Tuning a nanobody against a PilZ domain protein

The surface this nanobody covers, on a bacterial PilZ domain-containing protein, is a patchwork of strands and loops where isoleucines and phenylalanines lie among charged and polar residues. Every structure and outcome here is computed, and none has been checked by experiment.

Target sequence: MTGDDRRRFERKPTSIRVEITHPAFGTIIGFARDISDGGASVLIENQPLPPVGTVVQVRFKKLVGSINSEPTDMRVMHHHRNVVGLMFAPQ

Starting nanobody: QLQLVESGGGLVQAGGSMRLSCAASGFSFIFSMGWHRQAPGKQRELVAKIILDIPEYDDSVKGRFTISRDNTKNTVYLQMNSLKVEDTAVYYCAARILTRRGSKLYWGQGTQVTVSS

Computed backbone of the complex, before any changes:
Amino acid sequence: MTGDDRRRFERKPTSIRVEITHPAFGTIIGFARDISDGGASVLIENQPLPPVGTVVQVRFKKLVGSINSEPTDMRVMHHHRNVVGLMFAPQ
Amino acid sequence: QLQLVESGGGLVQAGGSMRLSCAASGFSFIFSMGWHRQAPGKQRELVAKIILDIPEYDDSVKGRFTISRDNTKNTVYLQMNSLKVEDTAVYYCAARILTRRGSKLYWGQGTQVTVSS
């Protein structure tokens, strides 16, 4: 058991496509590796990763059903190799 | 008007089963739905949730509880089997909605589940 304890969230593999948009770099396409109520881990290949601390607009595309029609703000929390961790902004 | 309406709670014997329902209305897209519970003297804790059709369970209920979703009715269910006295609590439905600025969490009013020995 590592020290992060997973905080009860189990990692969920997924093929959900994630569109990450910001005026400084346009739209980056990635795939969710992990998704939770607090955020998502997104694999991004062959594109620069959005900088840590950046607030980006995010759209999720489900395998079945609709995507969120309005983008959602998320903060880039960390990088690990080609994976970015995104967190929902607190209300 | 955004609403979460729980039903199905009540009294049940230990070892028994019970099914909770939560109907969501007024939502166009729900990112996650789930159940939390609060026993007397304890903090509210997650029981189970569905995030984009993927279920997740607290360790204390794995193998006994099953969460499922009926997208045609925008309803989530919690099937509770092999109930224990320790499962006694008020069970709250929760829904998370994505907004432009992040997300919002909505709660139902709760339904009492009492497990007698």
């Amino acid at each position: 058991m590592t020290g992060d304890d997973r905080r009860r969230f189990e990692r969920k593999p997924t093929s959900i496509r994630v569109e990450i948009t910001h005026p400084a770099f346009g739209t980056i396409i990635g795939f969710a590796r992990d998704i939770s109520d607090g955020g998502a881990s997104v694999l991004i290949e062959n594109q620069p990763l959005p900088p840590v601390g950046t607030v980006v607009q995010v759209r999720f595309k489900k395998l079945v059903g609709s995507i969120n029609s309005e983008p959602t703000d998320m903060r880039v929390m960390h990088h690990h190799r080609n994976v970015v961790g995104l967190m929902f902004a607190p209300q | 008007q955004l609403q979460l309406v729980e039903s199905g709670g009540g009294l049940v014997q230990a070892g028994g089963s019970m099914r909770l329902s939560c109907a969501a209305s007024g939502f166009s897209f729900i990112f996650s739905m789930g159940w939390h519970r609060q026993a007397p003297g304890k903090q509210r804790e997650l029981v189970a949730k569905i995030i984009l059709d993927i279920p997740e369970y607290d360790d204390s209920v794995k193998g006994r509880f099953t969460i499922s979703r009926d997208n045609t009715k925008n309803t989530v269910y919690l099937q509770m089997n092999s109930l224990k006295v320790e499962d006694t609590a008020v069970y709250y439905c929760a829904a998370r909605i994505l907004t432009r600025r992040g997300s919002k969490l909505y709660w139902g009013q709760g339904t009492q589940v009492t497990v007698s020995s």

Numbering is sequential along each chain, with no antibody scheme applied. Initially, the binder's Phe31 (CDR1), Ile51 and Leu52 (CDR2) and Leu98 (CDR3) cover hydrophobic residues. Its Lys49 and Arg96 form salt bridges with target Asp37, and its Asp53 with target Lys62.

Q: Is predicted binding preserved, improved or reduced following F31L/T99S/R101L?

A: Reduced. Binder Phe31 originally rests against target Ile35 and Phe88, Thr99 makes a backbone hydrogen bond to target Thr72, and Arg101 is peripheral. The variant cannot be placed reliably, so blaming the lost ring is only a guess.

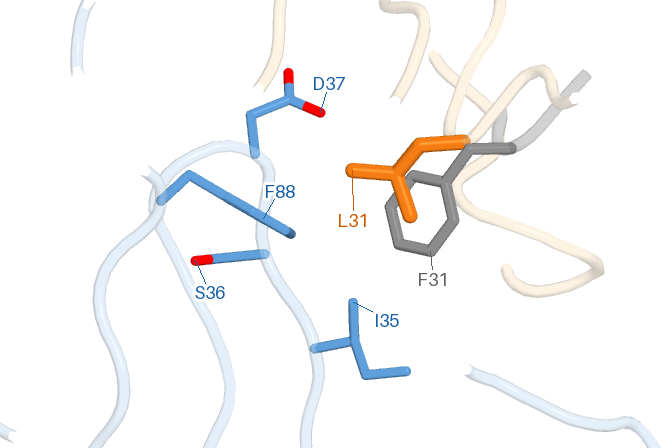
F31L near target Ile35 and Phe88, with the old side chain gray, the new one orange and target residues blue. In every panel, a dashed line is a polar contact in that particular model; only those that persist from model to model count as bonds in the text.

Q: Where does F31Y/S103A land relative to the best design so far?

A: Above it in the prediction, and both mutations stay. Binder Tyr31 keeps the ring's contacts, adds target Phe60 and hydrogen bonds to the backbone of target Ser36 and Gly39, presumably through its hydroxyl. In CDR3, Ala103 meets target Phe88, where serine had no steady partner. Either could help.

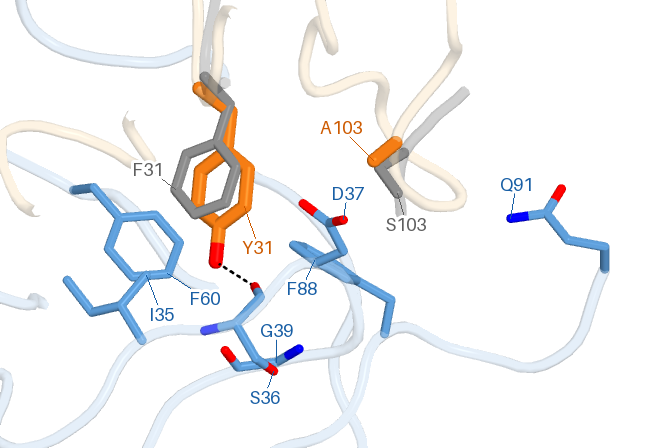
F31Y/S103A with target Ser36, Gly39, Phe60 and Phe88.

Q: At a best estimate, does S32K/R96M strengthen, weaken or preserve binding?

A: Preserves it, by this prediction, and neither mutation is kept. Binder Met96 gives up the salt bridge to target Asp37 while Lys32 in CDR1 makes one, so the changes may cancel.

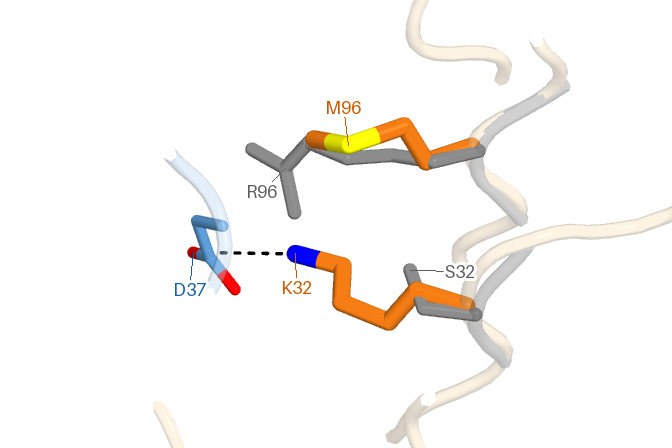
S32K/R96M around target Asp37.

Q: Is modelled binding preserved, improved or reduced after S28T/F29P/L98A?

A: Greatly reduced. Beforehand, binder Ser28 grazes target Ile67, Phe29 lies along target Ile67 to Ser69, and Leu98 covers target Phe60 and Phe88. No trustworthy complex emerges. Alanine may leave those rings uncovered, or proline may distort CDR1.

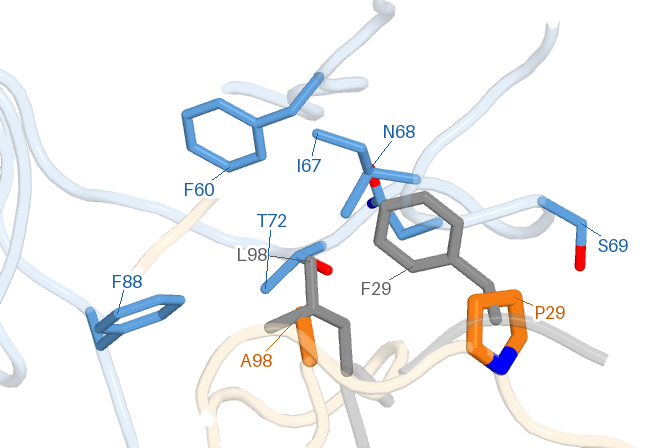
F29P/L98A with target Phe60, Ile67, Asn68 and Phe88.

Q: Where does F29N/R96I/K104S stand against the best design so far?

A: Above it, as computed, so these mutations carry forward. Binder Asn29 retains only target Asn68 from the phenylalanine's contacts, Ile96 touches target Asp37 without a salt bridge, and position 104 still has no steady partner. This hardly explains a gain, though shifts elsewhere, such as binder Leu52 reaching target Ile67, may contribute.

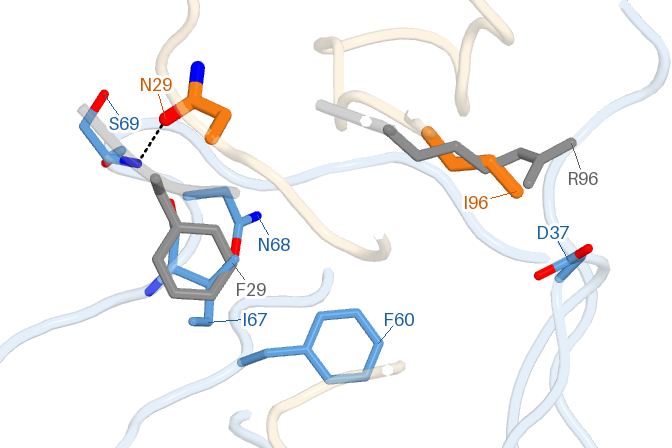
F29N/R96I with target Asp37 and Asn68.

Q: Would you expect Y31F/T99R to strengthen, weaken or preserve binding?

A: Weaken it sharply, by this prediction. Binder Arg99 keeps the backbone bond to target Thr72. The binder's Phe31 still meets target Phe60 and Phe88 but loses the bonds to Ser36 and Gly39, making the missing hydroxyl the likelier cause.

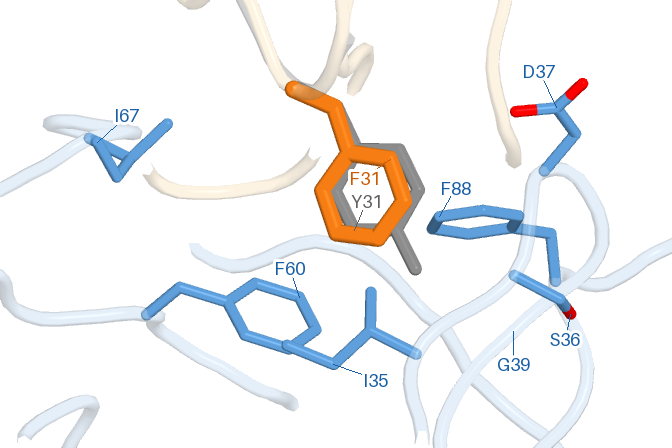
Y31F among target Ser36, Gly39, Phe60 and Phe88.

Q: Does I30Y/I96H/A103S leave predicted binding preserved, improved or reduced?

A: Reduced. Binder position 30 still only brushes target Ile67, and His96 stays against target Asp37. Binder Ser103 keeps target Phe88 and adds a backbone hydrogen bond to Gln91. These contacts do not explain the decline.

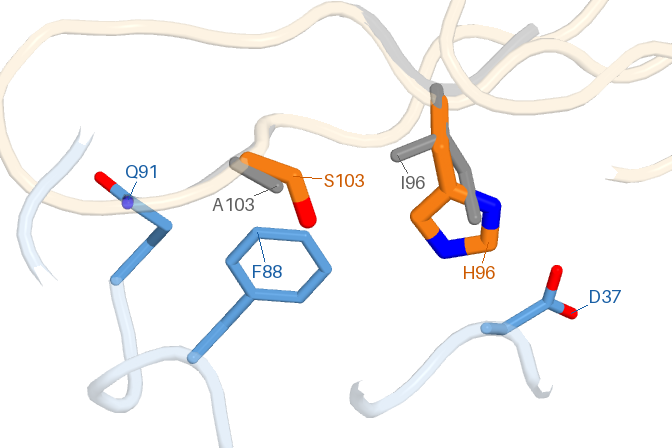
I96H/A103S with target Asp37, Phe88 and Gln91.

Q: Where does Y31N/A103L fall relative to the best design so far?

A: Far below it in the prediction, with no dependable placement. Asparagine at binder position 31 probably cannot both cover the target's phenylalanines and reach its backbone as tyrosine does. Binder Leu103 may also crowd target Phe88, where alanine fits.

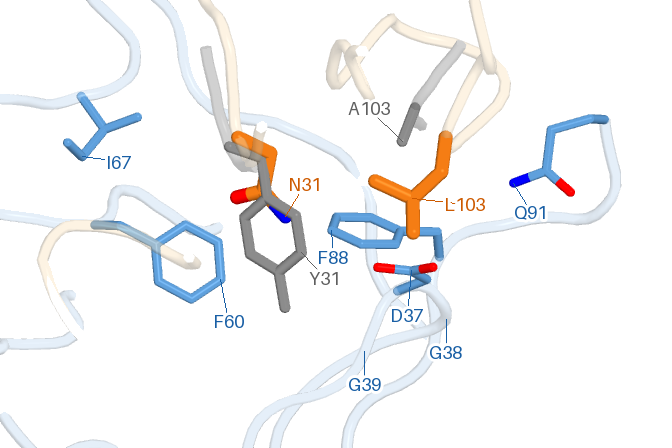
Y31N/A103L laid onto the earlier design's pose, near target Gly39, Phe60 and Phe88.

Q: Is D53E/I97V estimated to strengthen, weaken or preserve binding?

A: Preserve it, as modelled, and the design stays unchanged. Binder Glu53 only skims target Lys62, losing aspartate's salt bridge, which suggests that bridge matters little. Neither residue at binder position 97 makes steady contact.

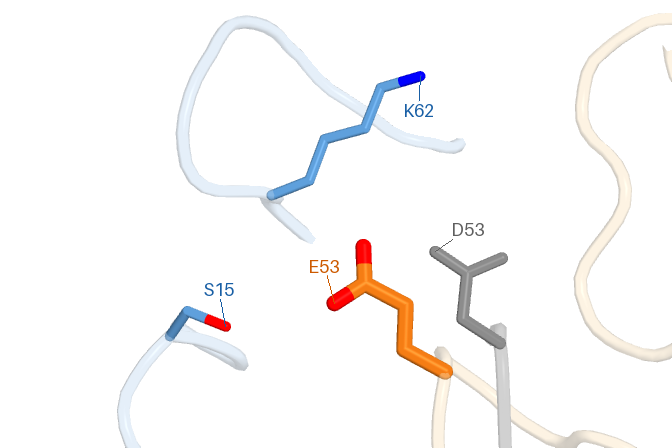
D53E beside target Ser15 and Lys62.

Q: Following D53L/I54M, is computed binding preserved, improved or reduced?

A: Preserved, and the mutations are set aside. Binder Leu53 trades the salt bridge for packing against target Ile16 and Lys62, while binder position 54 moves from target Ile35 to Pro13. Again the charge at 53 looks dispensable.

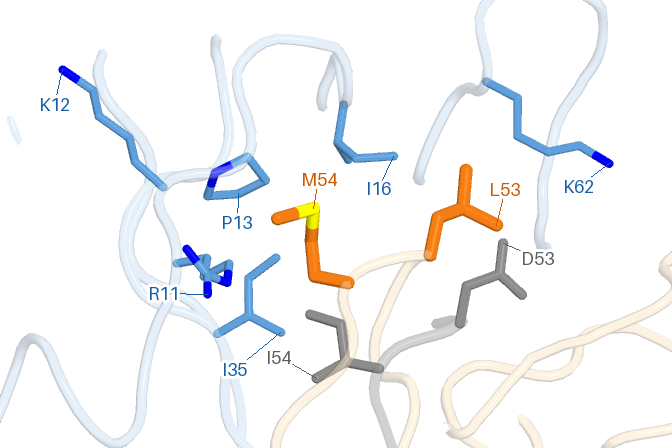
D53L/I54M with target Pro13, Ile16, Ile35 and Lys62.

Q: Where does I54R/T99N/L105K land against the best design so far?

A: Above it, by prediction, and all three are adopted. Binder Arg54 keeps isoleucine's contact with target Ile35 and adds a hydrogen bond to the backbone of Arg33, as suits a long side chain with a polar tip. Binder Asn99 retains the backbone bond to target Thr72, and Lys105 newly grazes target Asp37. Arginine is a plausible contributor, though this trial does not isolate it.

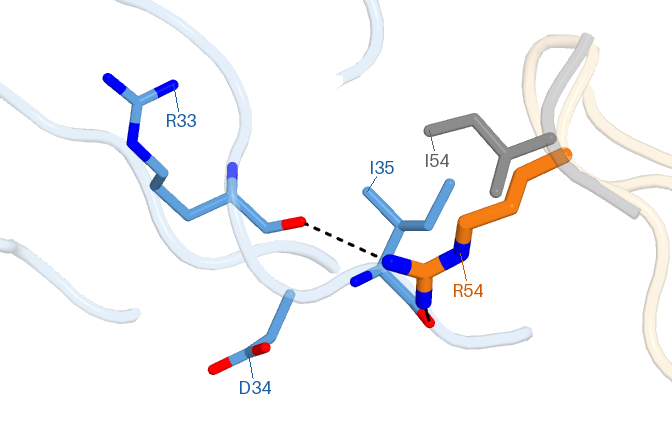
I54R beside target Arg33, Asp34 and Ile35.

Q: What is the best estimate for N29Q/S32N/R54F: stronger, weaker or preserved binding?

A: Much weaker, as computed. Binder Phe54 leaves target Arg33 and Ile35 for Thr14 and Ile16. Binder Gln29 loses a hydrogen bond that Asn29 by now makes to the backbone of target Ser69, and binder Arg101 loses its backbone bond to target Gln91. A new bond from binder Asn32 to target Asp37 apparently cannot compensate.

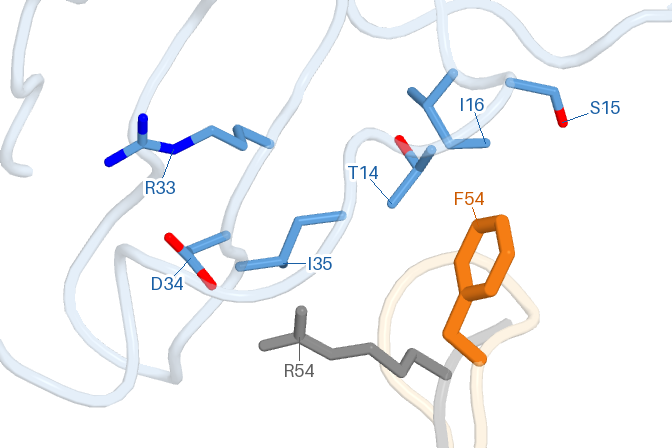
R54F with target Thr14, Ile16, Arg33 and Ile35.

Q: Is predicted binding preserved, improved or reduced with L52V/R100D/S104R?

A: Reduced. The shorter binder Val52 no longer reaches target Phe60, while Asp100 keeps the backbone pairing with target Asp73 and Arg104 stays marginal. Binder Arg54 swaps its bond to target Arg33 for a salt bridge with Asp34, and binder Arg101 loses its bond to target Gln91. The losses seem to outweigh new hydrogen bonds from binder Ser32 and Asn99.

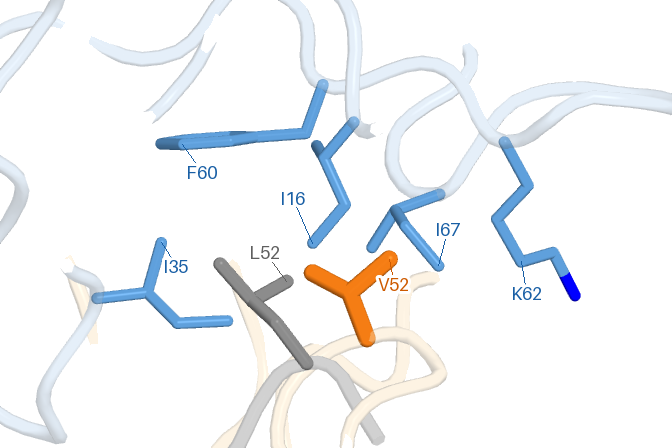
L52V among target Ile16, Ile35, Phe60 and Ile67.

Q: Where does N29D/N99S sit relative to the best design so far?

A: On par in the prediction, so it is not carried forward. Binder Asp29 keeps asparagine's contacts and bonds further to target Ser69, though binder Arg101 loses its bond to target Gln91. Binder Ser99 holds target Thr72 through the same backbone bond as before.

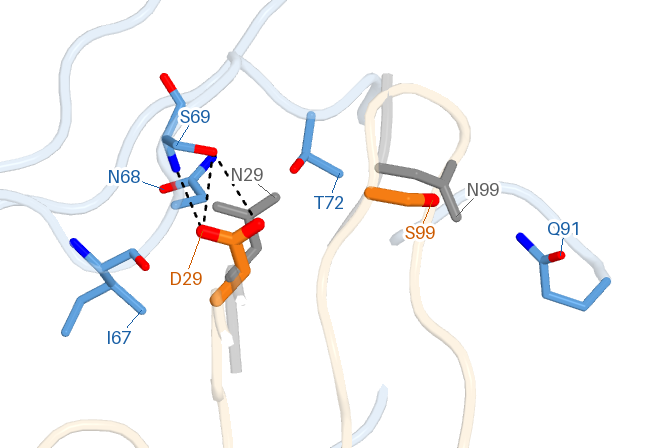
N29D/N99S with target Asn68, Ser69 and Thr72.

Q: Should R54I/R101G/K105L strengthen, weaken or preserve binding?

A: Weaken it, by this prediction. Binder Ile54 touches target Thr14 in place of Arg33 and Ile35, Gly101 loses the backbone bond to target Gln91, and Leu105 loses a faint contact with target Asp37. The missing hydrogen bonds are a reasonable explanation.

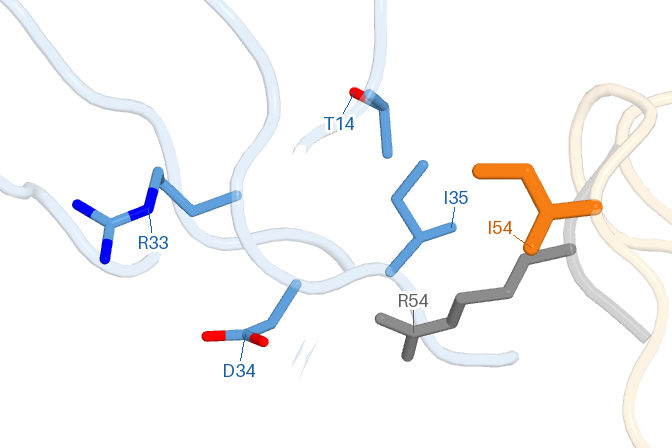
R54I with target Thr14, Arg33 and Ile35.

Q: Is modelled binding preserved, improved or reduced following D53P/R100S?

A: Greatly reduced, and the binder's position becomes uncertain. Beforehand, binder Asp53 only brushes target Lys62, while binder Arg100 pairs backbones with target Asp73. Serine could make that bond too, so proline straining CDR2 is plausible but unproven.

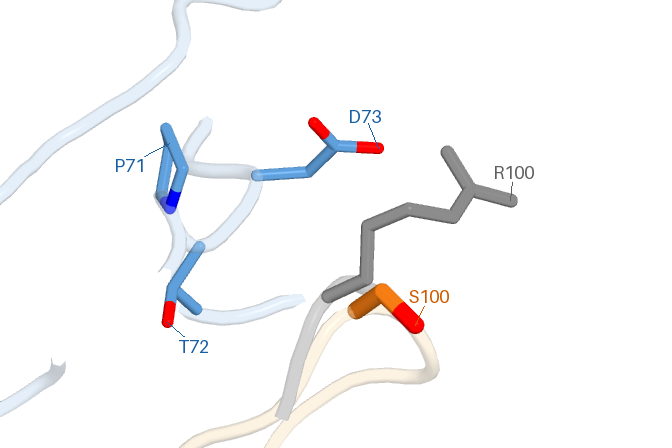
R100S laid onto the earlier design's pose, near target Pro71, Thr72 and Asp73.

The best design overall carries F29N/F31Y/I54R/R96I/T99N/S103A/K104S/L105K. It is predicted to be far better than the start, with moderate confidence in its modelled interface.

Final sequence: QLQLVESGGGLVQAGGSMRLSCAASGFSNIYSMGWHRQAPGKQRELVAKIILDRPEYDDSVKGRFTISRDNTKNTVYLQMNSLKVEDTAVYYCAAIILNRRGASKYWGQGTQVTVSS

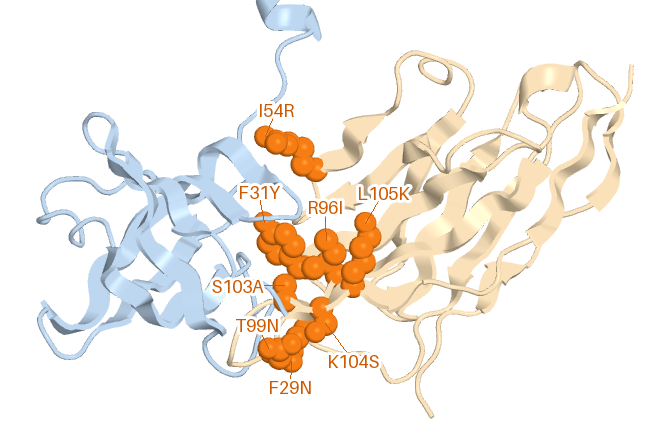
The final complex, with the target pale blue, the binder pale orange and side chains that differ from the start as orange spheres.

The predictions favor a binder that covers this target's hydrophobic residues and hydrogen bonds to its exposed backbone. Tyrosine at binder position 31 does both, as does arginine at 54. Binder Ile51, Leu52 and Leu98 supply aliphatic bulk over target Ile16, Ile35, Phe60 and Phe88, with a small alanine at binder position 103 alongside. Asparagine or aspartate at 29 suits the target's Asn68 and Ser69, and binder residues 99 to 101 make backbone bonds to target Thr72, Asp73 and Gln91.

Binder Lys49 keeps its salt bridge to target Asp37 but is never varied, whereas the bridges from 53 and 96 appear optional. The predictions disfavor designs that replace Tyr31, shorten Leu52 or Leu98, exchange Arg54 for a hydrophobic residue, or put proline at 29 or 53. Since every trial combines mutations, each of these preferences remains an inference.